# Side-chain swaps in a minibinder for a DUF4128 protein

The target is a DUF4128 domain-containing protein from Enterobacterales.

Target sequence: MIPDITTALEAMLGLWADSEGVPVAWDNIQFDPPGDGLYLISHDMPAQPYSIDMAGGCRVYPGVYQVTVVAPAGGGKSQARALARLVAGLFPENQEIPGDGFTAWVTSPPAIFSGIPDGVSYSIPVSINYRADISA

Starting binder sequence: NNPNRMSVEQKVAIFERFLREEIRLIRRLLRQLRAAGGDGARRREIIRAIIEHLKLMVEVGALFIEALREHQ

In silico complex, binder last:
């Protein structure tokens, strides 16, 4: 069973983004992108767990929370980069996120990648690496 | 007016879902605390976990309050 912090991550991003006037596309939910504004894409990706104790007393559950900033083509690149920095600031390195019988934390500074043009939009991925160590 | 911006009802639903999960977890921790008896180390660990959940609830609550502001 993979430890779950998705509800907390989604509440943090969604409530913050709304206060900033920025819509969020959630997994498996219909979303109509704004024609002339920025939006975010939220995607939680738990990764392969592993053990660091021969007795099986400690297991590591890593994951990536990816938030992609999307701007319309032909403008908004500087605004998209500014928004990406704000997203990174919401989940700073060492931020703790308690869950059910564990505490996850952000293990590194969030990574802001190069923008990706695709003809109709410009996307900046922001990856937030997290990890939980669970003892028996 | 952004049609993709959340309504007050939607913001409440997000916050309520988060709170429901946190309350469930804190209630489980309280049961574990009652069961720990005189095990001081176990009790301190459980109390620390409760404190961490309360801290998260305060942080998310602050985000919820900011999301409710109507004039920005």
């Amino acid at each position: 069973m993979i430890p779950d912090i998705t509800t907390a991550l989604e509440a943090m991003l969604g409530l913050w983004a709304d206060s900033e006037g920025v819509p969020v596309a959630w997994d498996n939910i219909q979303f109509d992108p704004p024609g002339d504004g920025l939006y975010l894409i939220s995607h939680d990706m738990p990764a392969q767990p592993y053990s660091i104790d021969m007795a099986g007393g400690c297991r590591v559950y890593p994951g990536v929370y990816q938030v992609t900033v999307v701007a319309p083509a032909g403008g908004g690149k500087s605004q998209a980069r500014a928004l990406a920095r704000l997203v990174a600031g919401l989940f700073p390195e060492n931020q703790e996120i308690p869950g059910d019988g564990f505490t996850a934390w952000v293990t590194s500074p969030p990574a802001i990648f190069s923008g990706i043009p695709d003809g109709v939009s410009y996307s900046i991925p922001v990856s937030i690496n997290y990890r939980a160590d669970i003892s028996a | 007016n952004n049609p993709n911006r959340m309504s007050v009802e939607q913001k409440v639903a997000i916050f309520e879902r988060f709170l429901r999960e946190e309350i469930r977890l804190i209630r489980r921790l309280l049961r574990q605390l009652r069961a720990a008896g005189g095990d001081g180390a176990r009790r301190r660990e459980i109390i620390r976990a409760i404190i961490e959940h309360l801290k998260l609830m305060v942080e998310v609550g602050a985000l919820f309050i900011e999301a409710l502001r109507e004039h920005q």

Every structure and binding outcome here is a computed prediction, not a measurement.

## 1. R5N

The first candidate replaces the binder's loop residue R5 with a shorter, neutral asparagine. The starting binder cannot be placed reliably on the target, so the arginine's partners are unknown. The swap is predicted to be harmful. Placement stays uncertain, leaving no contacts to explain why, and the start remains the parent sequence.

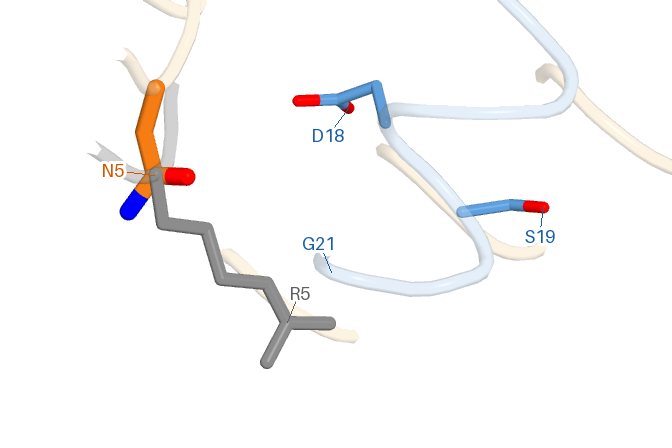
R5N, with the old side chain in gray, the new one in orange, and target residues D18, S19 and G21 in blue. Throughout, dashed lines are the polar contacts of just the one model drawn; some don't hold up in repeat predictions, and the text doesn't count them.

## 2. I14M

In the binder's first helix, I14, also without reliable contacts, becomes methionine. This is predicted to be helpful, and M14 joins the parent sequence. The binder now takes a defined position, with M14 against target A11, G14, L15 and W26. A flexible, unbranched side chain probably fits better into the space over the target's glycine.

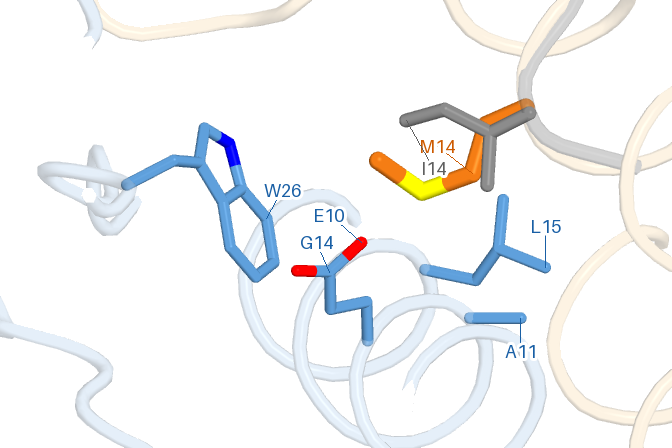
I14M with target A11, G14, L15 and W26.

## 3. N4H

Binder N4, a loop residue resting on target P23, becomes histidine. The prediction is harmless but no better, so N4 stays. Histidine touches target P34 as well as P23, apparently to little effect.

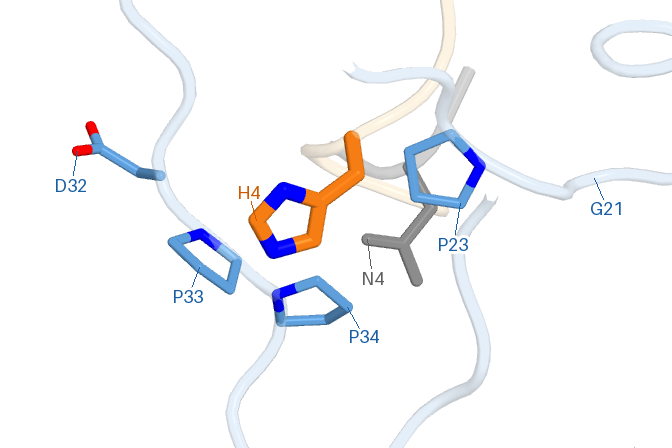
N4H near target P23 and P34.

## 4. E59T

Threonine replaces E59, which hydrogen-bonds to target Q95 from the binder's second helix. The swap is predicted to be very harmful, and the binder's position becomes uncertain. Losing that bond may contribute, but so may threonine itself, which branches next to the backbone and suits helices poorly.

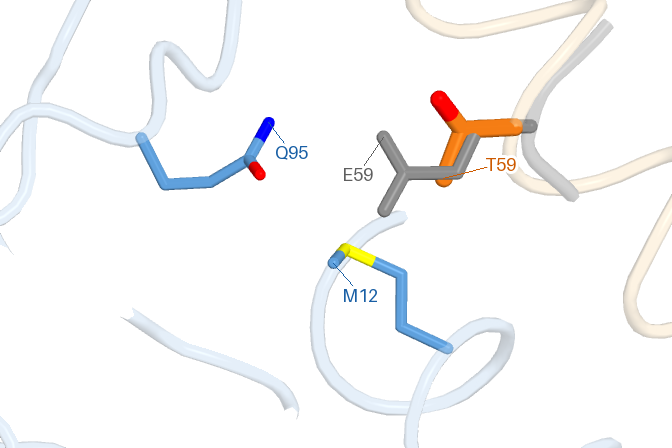
E59T with target M12 and Q95.

## 5. L56I

L56, in the binder's second helix, lies against target P98. Changing it to its isomer, isoleucine, is predicted to do serious harm. No dependable binding arrangement remains. Both residues are hydrophobic and equal in size, so shape is the likely issue.

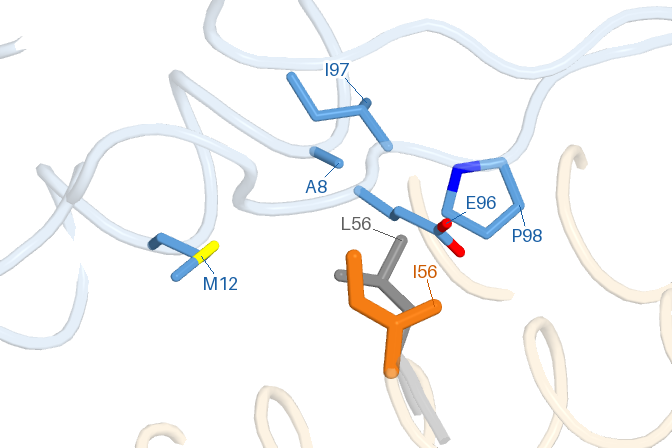
L56I with target A8, M12 and P98.

## 6. A67R

Further along that helix, binder A67 touches target D18, and this candidate makes it arginine. The predicted effect is very harmful. The complex is no longer modelled with confidence, perhaps because a spot suited to alanine has no room for arginine, despite the opposite charge nearby.

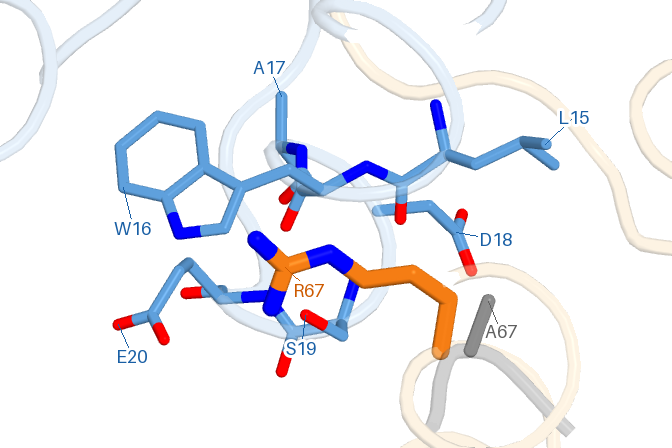
A67R laid onto the parent's pose, near target D18 and S19.

## 7. K11R

K11, in the binder's first helix, leans on target D18 and forms a salt bridge with it. Arginine, also positive, is predicted to be very harmful here. The binder loses its defined position, suggesting that charge alone is insufficient and that arginine's broad, flat tip fits poorly.

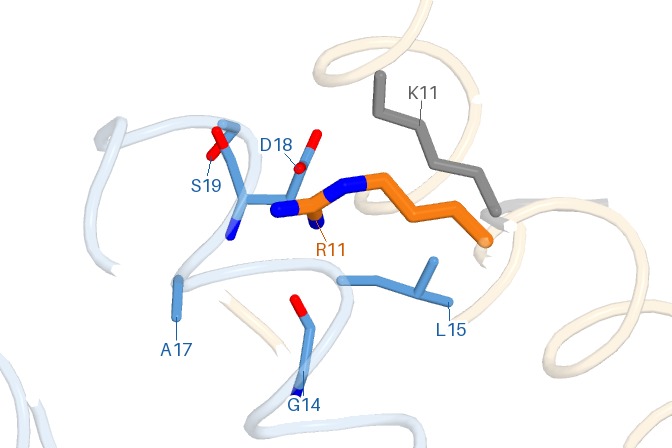
K11R laid onto the parent's pose, near target L15 and D18.

## 8. K11Y

Next, tyrosine replaces binder K11, the partner of target D18. This swap is predicted to be severely harmful, and it leaves no trustworthy placement. A rigid, neutral ring cannot form the salt bridge and may crowd the target helix.

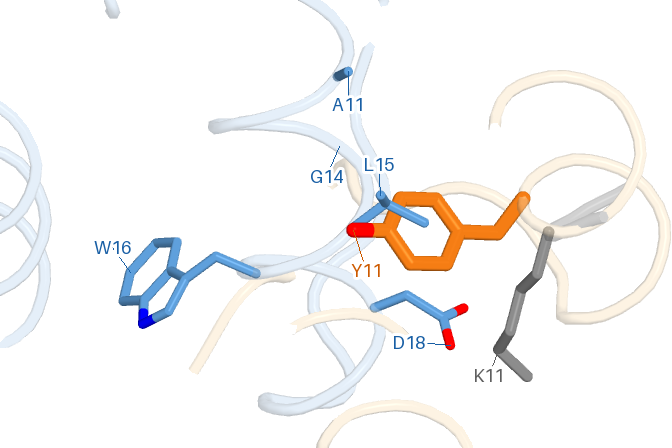
K11Y overlaid on the parent's pose, with target G14, L15 and D18.

## 9. K11Q

This candidate trades binder K11, paired with target D18, for flexible, polar glutamine. The predicted harm is again large, and the docking is uncertain. Glutamine can donate hydrogen bonds, but it probably misses lysine's combination of reach and charge.

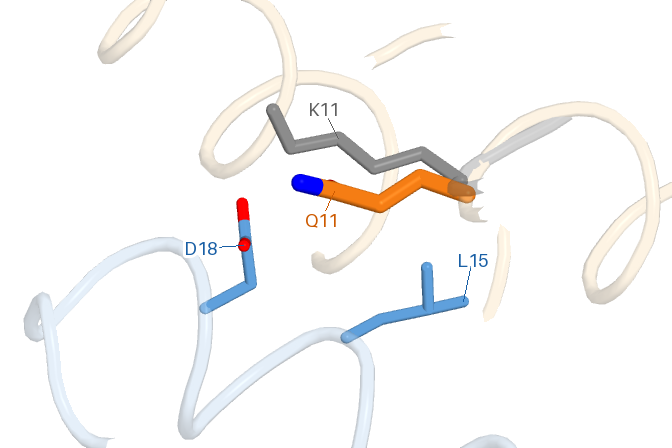
K11Q overlaid on the parent's pose, with target L15 and D18.

## 10. E52R

Binder E52, in the second helix, touches target P98 and sits near target E96, another negative residue. Swapping it for arginine is predicted to be very helpful, and R52 enters the parent sequence. It forms a salt bridge with target E96, keeps the P98 contact and reaches T103. Turning repulsion into attraction likely outweighs the loss of a hydrogen bond from binder H53 to the backbone of target G99.

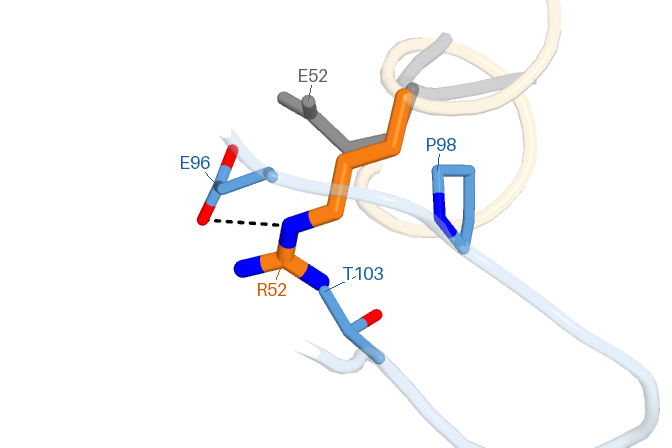
E52R with target E96, P98 and T103.

## 11. H53Y

The neighboring binder residue, H53, rests against target P98 and G99 and becomes tyrosine. The change is predicted to be very harmful. With no reliable placement to inspect, one guess is that the larger ring cannot fit so near the target's backbone.

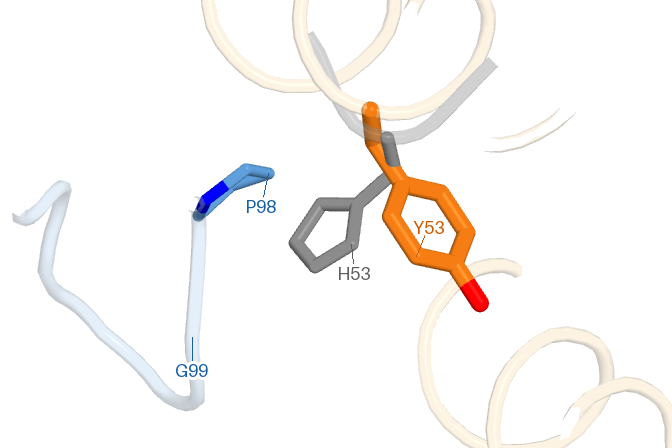
H53Y laid onto the parent's pose, beside target P98 and G99.

## 12. N4Y

Back in the binder's loop, tyrosine replaces N4, which still touches target P23. The prediction is strongly harmful, with the binder's position in doubt. Histidine was tolerated in an earlier parent, so tyrosine's extra bulk is a likelier cause than simply having a ring.

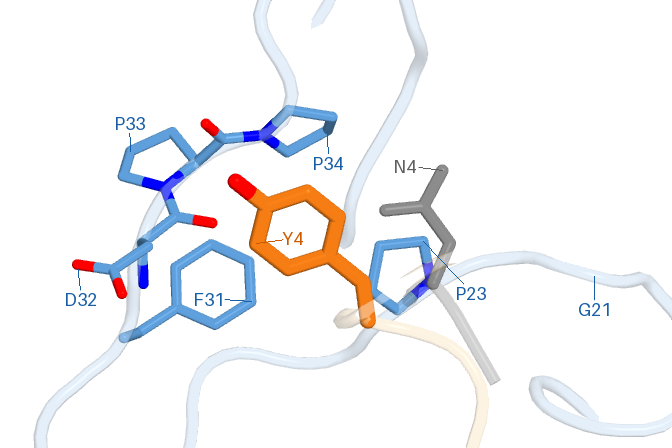
N4Y overlaid on the parent's pose, near target P23 and P34.

## 13. L63I

From the binder's second helix, L63 meets a hydrophobic patch formed by target M12, W16 and L90. Isoleucine here is predicted to be very harmful. It keeps target W16 and picks up L15 but loses M12 and L90, while binder M6 also gains contact with target L15. Leucine's branch, further from the backbone, probably fills this patch better.

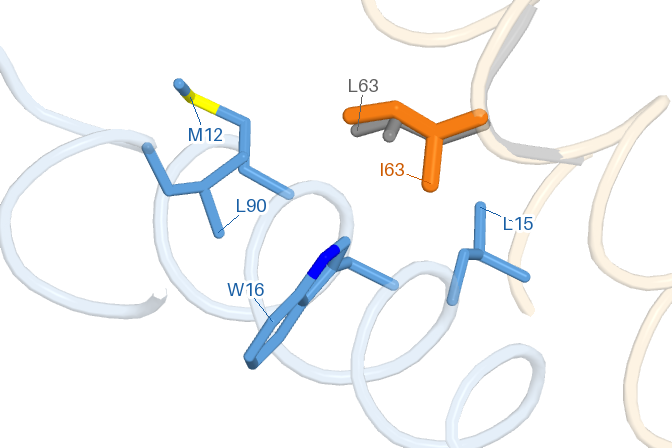
L63I with target M12, L15, W16 and L90.

## 14. K11L

Leucine takes the place of binder K11, still salt-bridged to target D18. Predicted binding suffers heavy harm, and no clear arrangement emerges. Leucine suits helices but offers aspartate no charge. Taken together, the swaps here suggest that both lysine's charge and its slender shape matter.

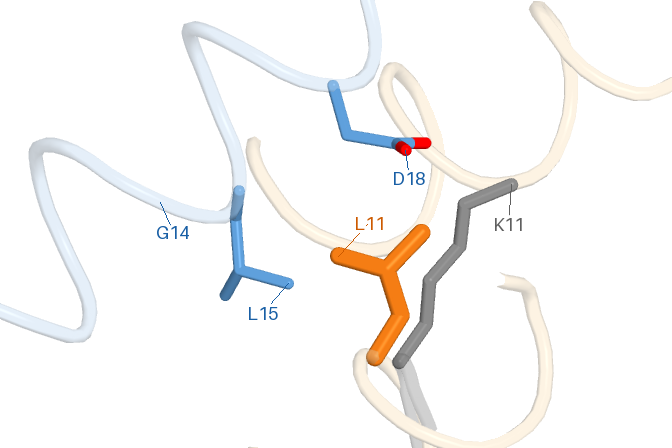
K11L laid onto the parent's pose, with target G14, L15 and D18.

## 15. E70K

Near the end of the binder's second helix, E70 touches target S19. Reversing its charge with lysine is predicted to be helpful, and K70 is carried forward. Target S19 now meets both K70 and binder E66. Meanwhile, binder R17 loses its salt bridge to target E10, and binder L63 loses contact with target L90. These shifts do not clearly explain the gain, though a positive charge may suit the nearby target acids D18 and E20.

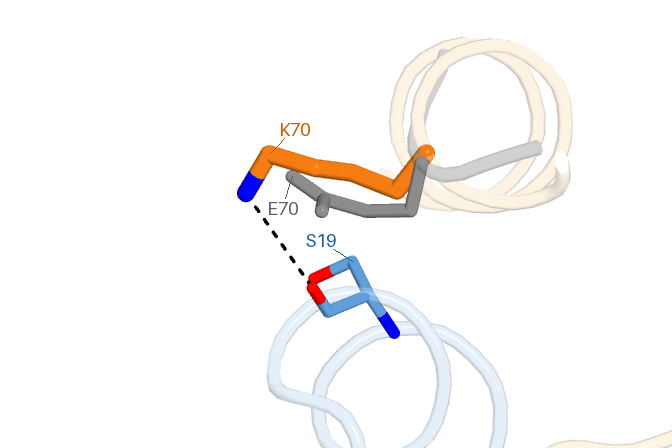
E70K beside target S19.

## 16. R24K

R24, in the binder's first helix, forms a salt bridge with target D100 and is swapped for lysine. This is predicted to be very harmful. The bridge survives, but binder R5 loses touch with target G21, as does binder R52 with target T103. The shorter side chain may keep its bridge only by shifting the whole binder.

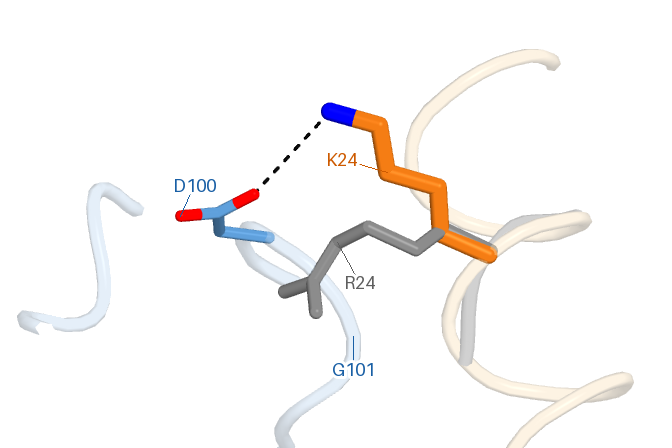
R24K near target D100 and G101, with the parent laid onto the new pose.

## 17. E59N

In the current parent sequence, binder E59 only grazes target M12, L90 and Q95. Asparagine is predicted to be harmless, with no real gain, so E59 stays. The new residue brushes target M12 and Q95. Glutamate's charge seems dispensable here, which points to shape as threonine's problem, although that swap was made in a different parent.

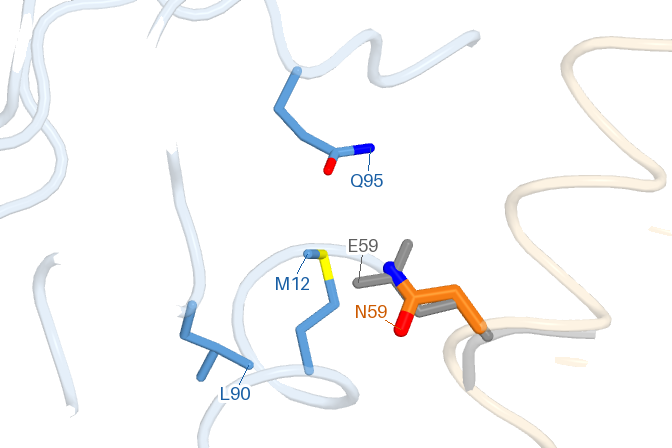
E59N with target M12, L90 and Q95.

## 18. L56W

Tryptophan replaces binder L56, which lies on target P98. The candidate is predicted to be very harmful to binding. The large ring reaches target A8, M12, Q95, I97 and P98, yet binder F15 and L25 lose their contacts with target L15 and G99, respectively. It probably acts as a wedge, lifting the binder's first helix away.

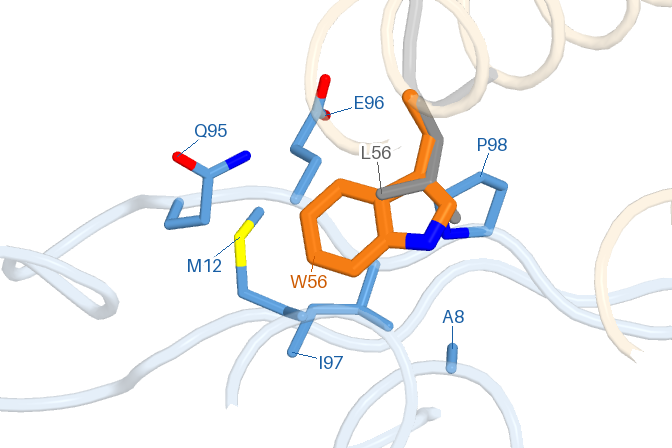
L56W with target A8, M12, Q95, I97 and P98.

## The resulting design

The best design carries I14M, E52R and E70K. It is predicted to bind far better than the start, with a confidently modelled interface.

Final binder sequence: NNPNRMSVEQKVAMFERFLREEIRLIRRLLRQLRAAGGDGARRREIIRAIIRHLKLMVEVGALFIEALRKHQ

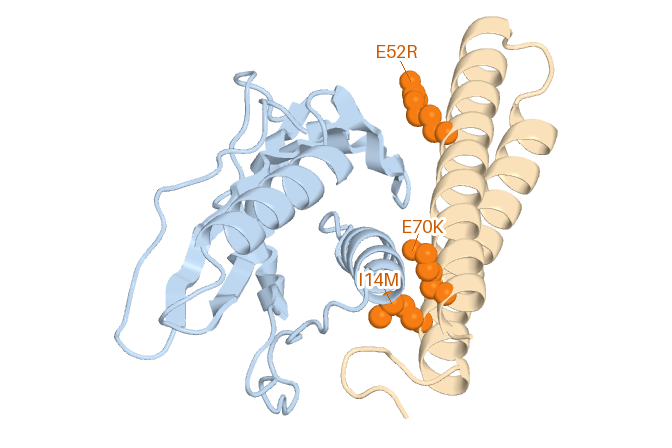
The final complex, with the target in pale blue, the binder in pale orange, and binder side chains M14, R52 and K70 as orange spheres.

## What this target wants from a binder

The predictions favor a closely fitted hydrophobic center. Binder M14, F15, F18, L63 and F64 cover the target helix from A8 to W16, while binder H53 and L56 rest on target P98. Flexible methionine is preferred to isoleucine at position 14, histidine to tyrosine at 53, and leucine to the alternatives tried at 56 and 63.

Around that center, they favor positive side chains facing the target's acids: lysine at binder position 11 for D18, arginine at 52 for E96, and arginine at 24, alongside the unvaried binder R28, for D100. Lysine is also preferred to glutamate at binder position 70.

On the binder, the predictions argue against a negative charge at 52, branching next to the backbone at 56, 59 and 63, very bulky residues at 4, 53, 56 and 67, and asparagine in place of R5. Even exchanging lysine and arginine at 11 or 24 is predicted to be costly, so a side chain here appears to need the appropriate shape as well as the appropriate charge.